Mutations in a minibinder for an AraC family regulator

The target is an AraC family transcriptional regulator from Eubacteriales.

Target sequence: MGTYFTRSQIAMVKQAETLILSDLTTRITAKELAERFSVSESRFKFYVKGILGDSYLNYFHKKKMEKAAELLETTNLKVIEIASAVGYENQGKFAKVFADTYGVSPLEFRRLSK

Starting binder sequence: SPQEELKDILDAVRDKLKKNAKTVEEFKATIEEIKKITRANLPPDVVKIIEEFMKEDLEEFIYDLESQ

The two are predicted to dock like this:
């Protein structure tokens, strides 16, 4: 049983992706995006999972950690500054999530990448 | 259609979770209650989809609590 998505649903998810990527400093919830597109939260999450291959929350977290890794590799920003740039007010929480994602601390990641 | 019915079921499940849970423990307890009902009344492939979405809703709930 295949799952089909209309052009409108695919366009909606692509627009949501653009919004997520343009503002990693704030928590844009699936509920807020669903309201913007005039669909239920469950339908929006169903479209995201089907089209992007991951839950909305996981996709959002992955994009934050990818940006953080990029900043660690390409800048001399302090870890606390990078945490803030990807929407974490607590550096310790950022470091834990980063280590869960990459297997090493942010500082170790930077050291290994240079 | 079966796809529309699934989406309606998912909406009802989400509403029940949000109404009944203020803590992680309550959220998990409500998930277990819903599992009993859905497993008794729906085909296994539909149940699997519902349970996956409830797990994702729990993860979101925990994330939002930890962000406050």

Every structure and outcome here is computed, with nothing measured in a laboratory.

Problem: The binder's Glu52 forms a salt bridge with target Lys49, while its Glu60 pairs with target Arg27 and Lys45, close to the like charge of Glu41. Does putting aspartate in place of Glu52 and leucine in place of Glu60 do anything to binding?

Solution: Yes, it greatly weakens predicted binding, and no reliable bound arrangement emerges. Leucine cannot pair with positive side chains, and aspartate has less reach than glutamate, so either mutation could be responsible. The starting sequence remains our working design.

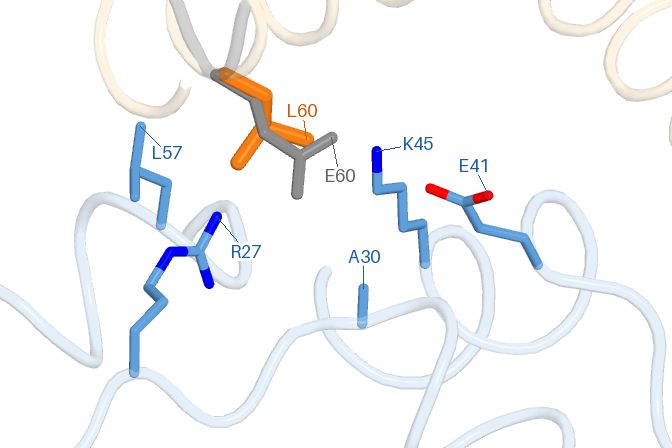
Leucine in place of Glu60 is overlaid on the working design's pose near target Arg27, Glu41 and Lys45, with the old side chain gray, the new one orange and target residues blue. The close-ups each come from a single predicted structure, whose polar contacts are dashed; the text follows the consensus of the predictions, so the two can differ.

Problem: On the binder's first helix, Asp8 pairs with target Arg43, and Arg14 lies against target Glu41 and Ser42, making a salt bridge and a hydrogen bond. How would histidine in place of Asp8 and valine in place of Arg14 change the interaction?

Solution: They are predicted to weaken it, and we keep neither. The new contacts are uncertain, but giving up charges that complement the target is a plausible cost.

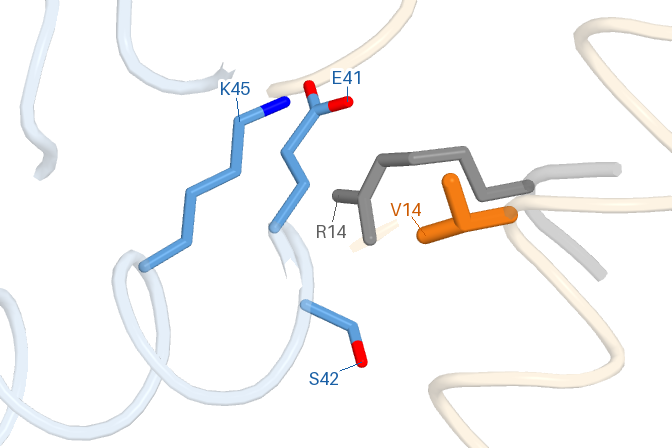
Valine in place of Arg14 is shown with target Glu41, Ser42 and Lys45.

Problem: Binder Glu4 pairs with target Arg43, and binder Tyr63, on the third helix, rests against target Arg27, Leu57 and His61. Is the binder improved by tryptophan in place of both?

Solution: It appears not; predicted binding worsens. The variant cannot be placed with confidence, so we can only suspect the missing charge or the bulk of the new rings.

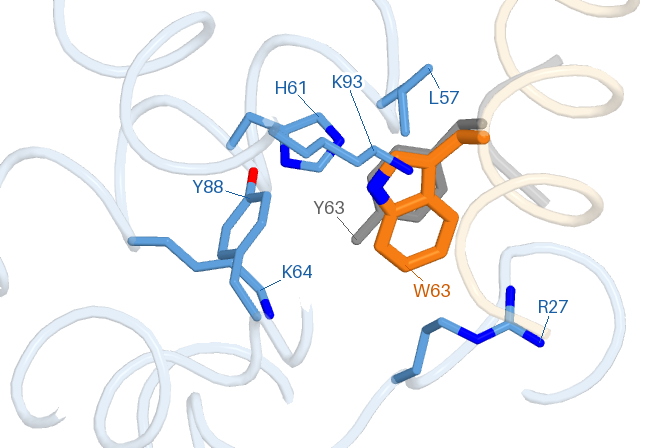
Tryptophan in place of Tyr63 appears among target Arg27, Leu57, His61 and Tyr88.

Problem: Now take leucine in place of binder Arg14 alone, the residue touching target Glu41 and Ser42. What verdict describes the consequence for binding?

Solution: Decline is the prediction, with no dependable pose. In this sequence, a hydrophobic side chain apparently does not make up for arginine's salt bridge and hydrogen bond.

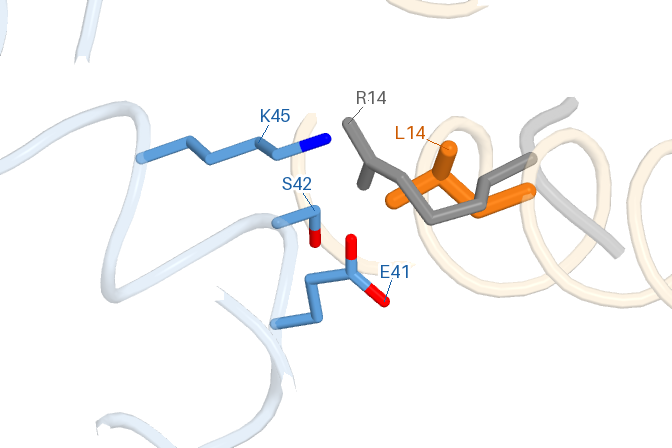
Leucine in place of Arg14 is drawn beside target Glu41, Ser42 and Lys45.

Problem: Binder Asp11 hydrogen bonds to target Ser40 and Ser42 and pairs with Arg43, while binder Glu60 bridges target Arg27 and Lys45. Does histidine in place of Asp11, with methionine in place of Glu60, affect binding at all?

Solution: Yes, modelled binding becomes much weaker, and the binder has no clear position on the target. Both mutations remove a carboxylate that faces positive charge, which probably matters, though we cannot divide the blame.

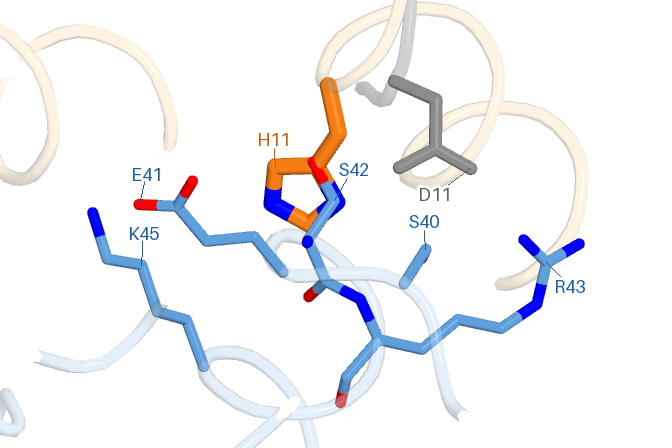
Histidine in place of Asp11 is laid onto the working design's pose by target Ser40, Ser42 and Arg43.

Problem: Lys7, on the binder's first helix, lies against target Arg43 and Phe46. How would glutamate in place of Lys7 change the interaction?

Solution: It would strengthen it greatly, by prediction, and this variant becomes the working design. Glu7 keeps those neighbours, adds a salt bridge to target Arg43, and both touches and hydrogen bonds to target Tyr47. The likely reason is that a positive charge beside arginine has become a negative one. Elsewhere, binder Gln3 gains contact with target Thr3, Tyr4 and Phe46. Binder Arg14 loses its packing against target Glu41 and its hydrogen bond to Ser42, and binder Lys18 loses its salt bridge to that same glutamate.

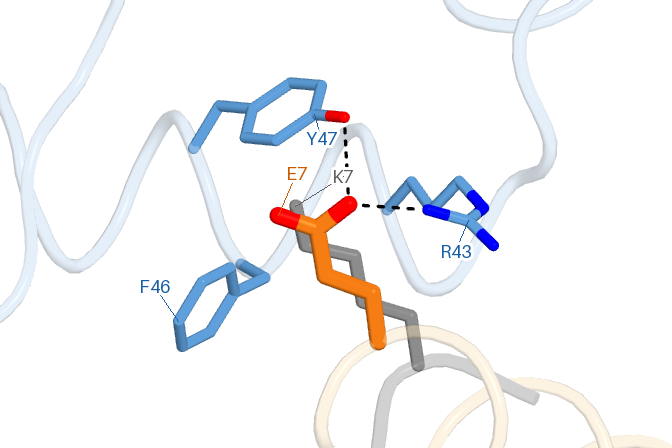
Glutamate in place of Lys7 is shown with target Arg43, Phe46 and Tyr47.

Problem: The binder's neighbouring Asp8 also forms a salt bridge with target Arg43. Is the binder improved by glycine in place of Asp8?

Solution: It appears not; predicted binding hardly changes, and Asp8 stays. Glycine only grazes Arg43, while binder Asp11 now packs against it. With binder Glu7 and Asp11 both serving that arginine, another acid may be dispensable.

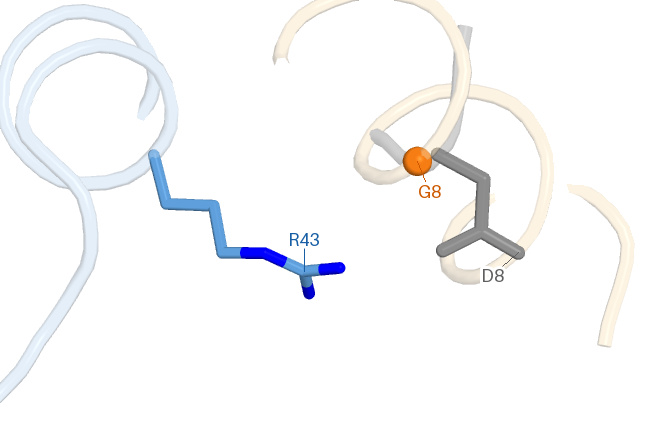
Glycine in place of Asp8 appears beside target Arg43.

Problem: Binder Glu7 engages target Arg43, Phe46 and Tyr47, and binder Asp11 engages target Ser40, Ser42 and Arg43. What follows from glutamine in place of Glu7 and histidine in place of Asp11?

Solution: Decline, and a steep one in predicted binding. No trustworthy complex results, but neutralizing both partners of Arg43 is a likely cause. Histidine at position 11 has now appeared in two poor variants, though never alone.

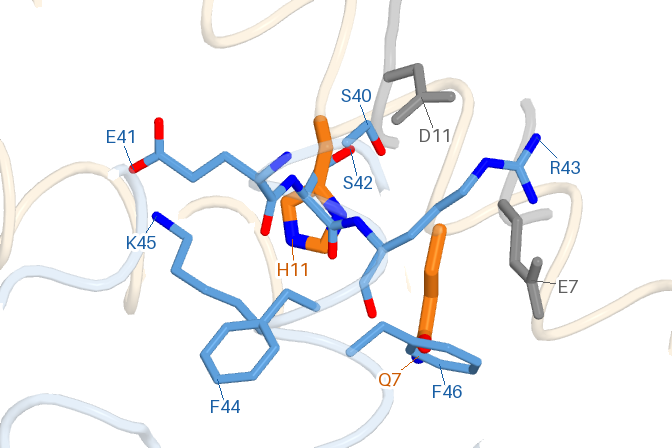
Glutamine in place of Glu7 and histidine in place of Asp11 are overlaid on the working design's pose near target Ser40, Ser42, Arg43 and Phe46.

Problem: Binder Leu10 and Phe53 both lean on target Phe46, and Phe53 also meets target Lys45. Does isoleucine in place of Leu10, with leucine in place of Phe53, do anything to binding?

Solution: Yes, it sharply weakens predicted binding and leaves the docking uncertain. Both new residues are still hydrophobic, which suggests that shape and size matter here, for the interface or for the binder's own fold.

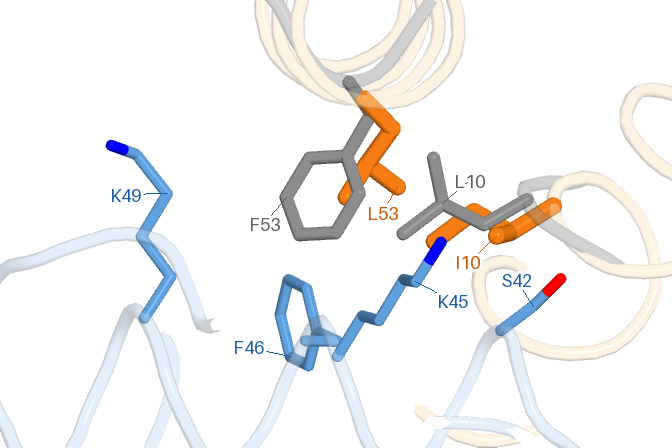
Isoleucine in place of Leu10 and leucine in place of Phe53 are shown with target Lys45 and Phe46.

Problem: Binder Asp45 hydrogen bonds to the backbone of target Met1, and binder Glu60 pairs with target Arg27 and Lys45. How would lysine in place of both Asp45 and Glu60 change the interaction?

Solution: It is expected to weaken it severely. There is no reliable structure to inspect, but lysine at position 60 would face positive charges and probably be repelled. Every variant lacking Glu60 fares badly, although each carries a second mutation.

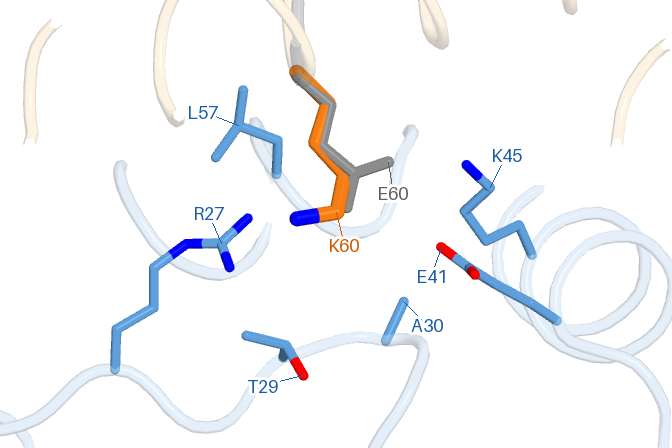
Lysine in place of Glu60 is laid onto the working design's pose near target Arg27, Glu41 and Lys45.

Problem: Binder Arg14 now pairs with target Glu41 but lies near the like charge of target Lys45. Ser67, in the binder's terminal loop, has no lasting target contact. Is the binder improved by leucine in place of Arg14 and tryptophan in place of Ser67?

Solution: It appears so; predicted binding strengthens, and both mutations enter the working design. Leu14 rests against target Glu41 and Ser42, Trp67 reaches target Gly87 and Tyr88, and binder Lys18 regains its salt bridge to Glu41. Recall that the same leucine hurt the starting sequence. Perhaps Glu7 has made the binder's arginine less useful, or perhaps tryptophan covers the cost; this pair cannot tell us which.

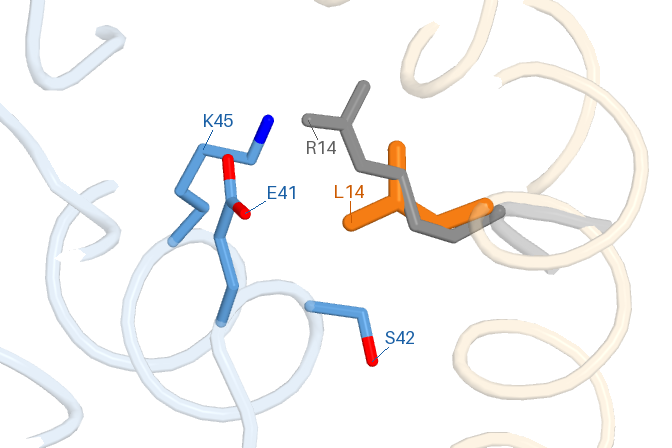
Leucine in place of Arg14 appears with target Glu41, Ser42 and Lys45.

Problem: Binder Leu10 sits against the ring of target Phe46. What verdict describes the effect of threonine in place of Leu10?

Solution: Decline, by a wide predicted margin. Threonine makes no consistent target contact. Although a few contacts appear elsewhere, binder Asp11 loses its hydrogen bonds to target Ser42, and binder Glu7 its packing against target Arg43. Leucine seems both to cover Phe46 and to steady the polar contacts nearby, which a smaller, more polar residue may be unable to do.

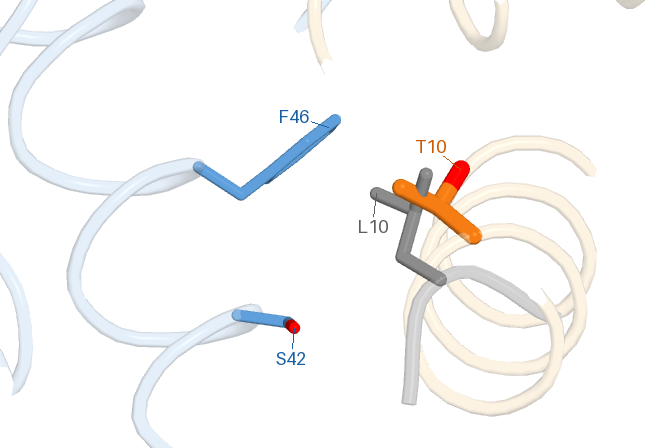
Threonine in place of Leu10 is drawn with target Ser42 and Phe46.

Problem: On the binder's third helix, Glu56 lies against target Lys49 and Ser55, pairing with the lysine, and Asp57 pairs with target Lys45. Does aspartate in place of Glu56, with glutamate in place of Asp57, affect binding at all?

Solution: Yes, it strengthens predicted binding, and the working design takes both. Asp56 keeps the salt bridge and the Ser55 contact, while Glu57 lies along Lys45 as well as pairing with it. Charge is unchanged, so better matched lengths are a reasonable explanation. Other contacts shift too: binder Tyr63 gains a hydrogen bond to target Tyr88, binder Tyr63 and Asp64 let go of target Arg27, and binder Phe53 leaves target Lys45.

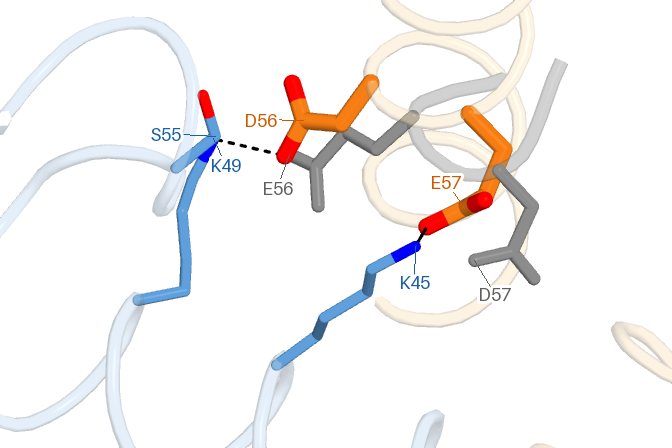
Aspartate in place of Glu56 and glutamate in place of Asp57 are shown with target Lys45, Lys49 and Ser55.

Problem: Binder Glu7 has a salt bridge to target Arg43 and a hydrogen bond to Tyr47, and like binder Leu10 it touches target Phe46. How would methionine in place of Glu7 and tyrosine in place of Leu10 change the interaction?

Solution: They would weaken it greatly, as computed. Methionine touches the same residues as glutamate but makes neither polar bond, and tyrosine still meets Phe46. Binder Leu6 and Asp45 also lose their packing against target Met1. The missing polar bonds, the larger ring, or both could account for the drop.

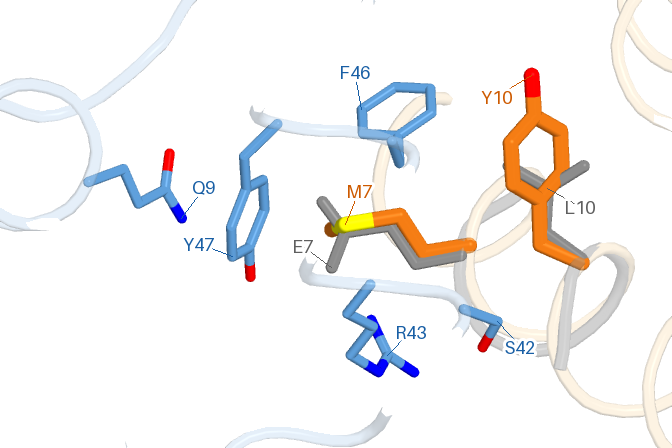
Methionine in place of Glu7 and tyrosine in place of Leu10 appear by target Arg43, Phe46 and Tyr47.

Problem: In the working design, Trp67 now lies against target Gly92, Lys93 and Lys96. Is the binder improved by threonine in place of Trp67?

Solution: It appears not; predicted binding is about the same, and tryptophan stays. Threonine merely brushes Lys93, so the large ring's contacts seem to contribute little in this design.

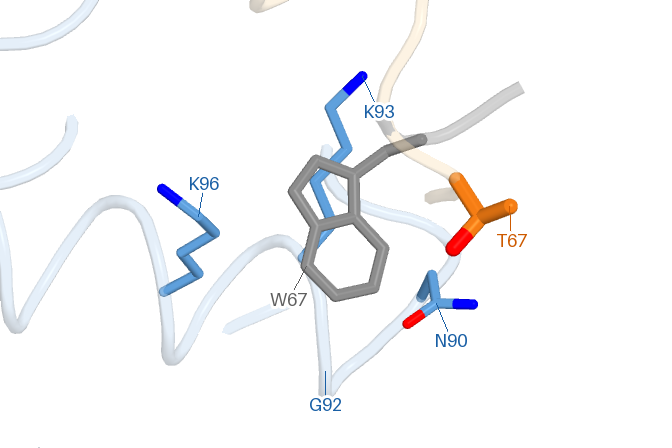
Threonine in place of Trp67 is shown near target Gly92, Lys93 and Lys96.

Problem: Binder Lys18 pairs with target Glu41 while sitting close to target Lys45. What is the consequence of asparagine in place of Lys18?

Solution: None, or nearly none, is predicted, and we keep lysine. Asparagine scarcely reaches Glu41. Losing an attraction and a repulsion together may roughly cancel out.

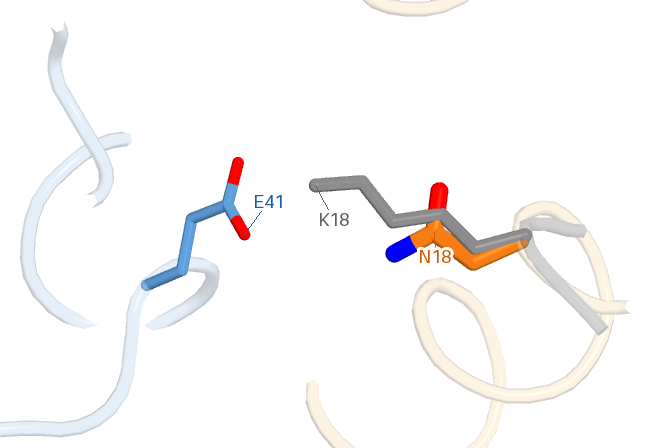
Asparagine in place of Lys18 is drawn beside target Glu41.

Problem: Binder Asp45 touches target Met1 and hydrogen bonds to its backbone. Does valine in place of Asp45 do anything to binding?

Solution: Not really; it is predicted to be neutral and is not carried forward. Valine still touches Met1 without the hydrogen bond, and binder Val46 loses its contact there. A bond to a possibly mobile chain end may be worth little.

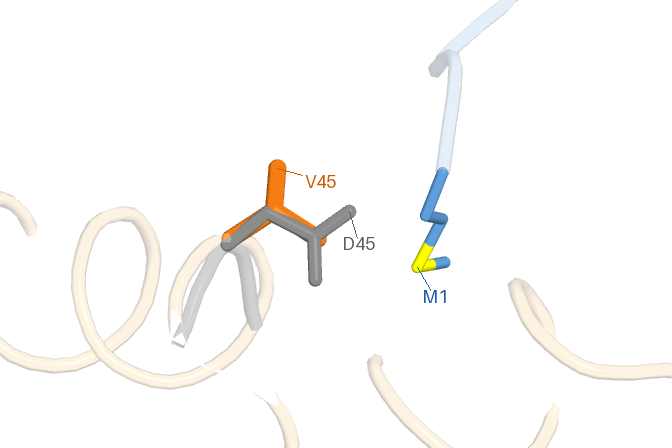
Valine in place of Asp45 appears next to target Met1.

Problem: Binder Asp11 bonds with target Ser40, Ser42 and Arg43, and binder Glu57 pairs with target Lys45. How would tryptophan in place of Asp11 and lysine in place of Glu57 change the interaction?

Solution: They are predicted to weaken it greatly, leaving no convincing bound structure. A bulky ring in a close polar network and a lysine facing another lysine are both plausible causes.

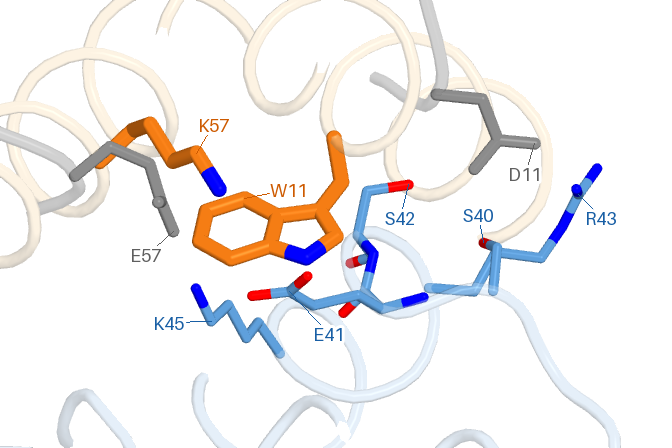
Tryptophan in place of Asp11 and lysine in place of Glu57 are overlaid on the working design's pose near target Ser40, Ser42, Arg43 and Lys45.

The best design overall carries glutamate in place of Lys7, leucine in place of Arg14, aspartate in place of Glu56, glutamate in place of Asp57 and tryptophan in place of Ser67. Its predicted binding is far better than that of the start, and its interface is modelled with confidence.

Final binder sequence: SPQEELEDILDAVLDKLKKNAKTVEEFKATIEEIKKITRANLPPDVVKIIEEFMKDELEEFIYDLEWQ

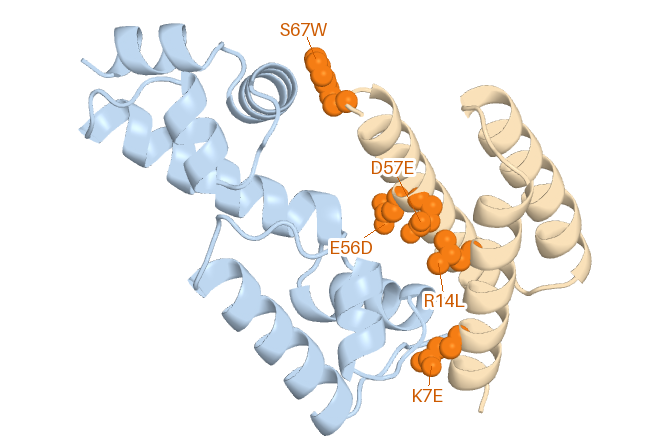
The whole final complex is shown with the target pale blue, the binder pale orange and the side chains that differ from the start as orange spheres.

What, then, does this target want from a binder? On the binder's first helix, the predictions favor glutamate at position 7, facing target Arg43 and Tyr47, and leucine at position 10, against target Phe46. Single mutations support both. They also favor aspartate at position 11, beside target Ser40, Ser42 and Arg43, though that evidence comes from paired mutations.

On the third helix, again judging from pairs, the predictions favor acids facing target Lys45 and Lys49: the binder's Glu52, Asp56, Glu57 and Glu60, with Phe53 retained among them. Binder positions 8, 18, 45 and 67 each tolerate the single substitution tried, and leucine at 14 is favored only in company with other mutations. The things to avoid are positive charge at binder positions 7, 57 and 60, loss of the acids at 7, 11 and 60, and changes to the size or shape of the leucine that covers target Phe46.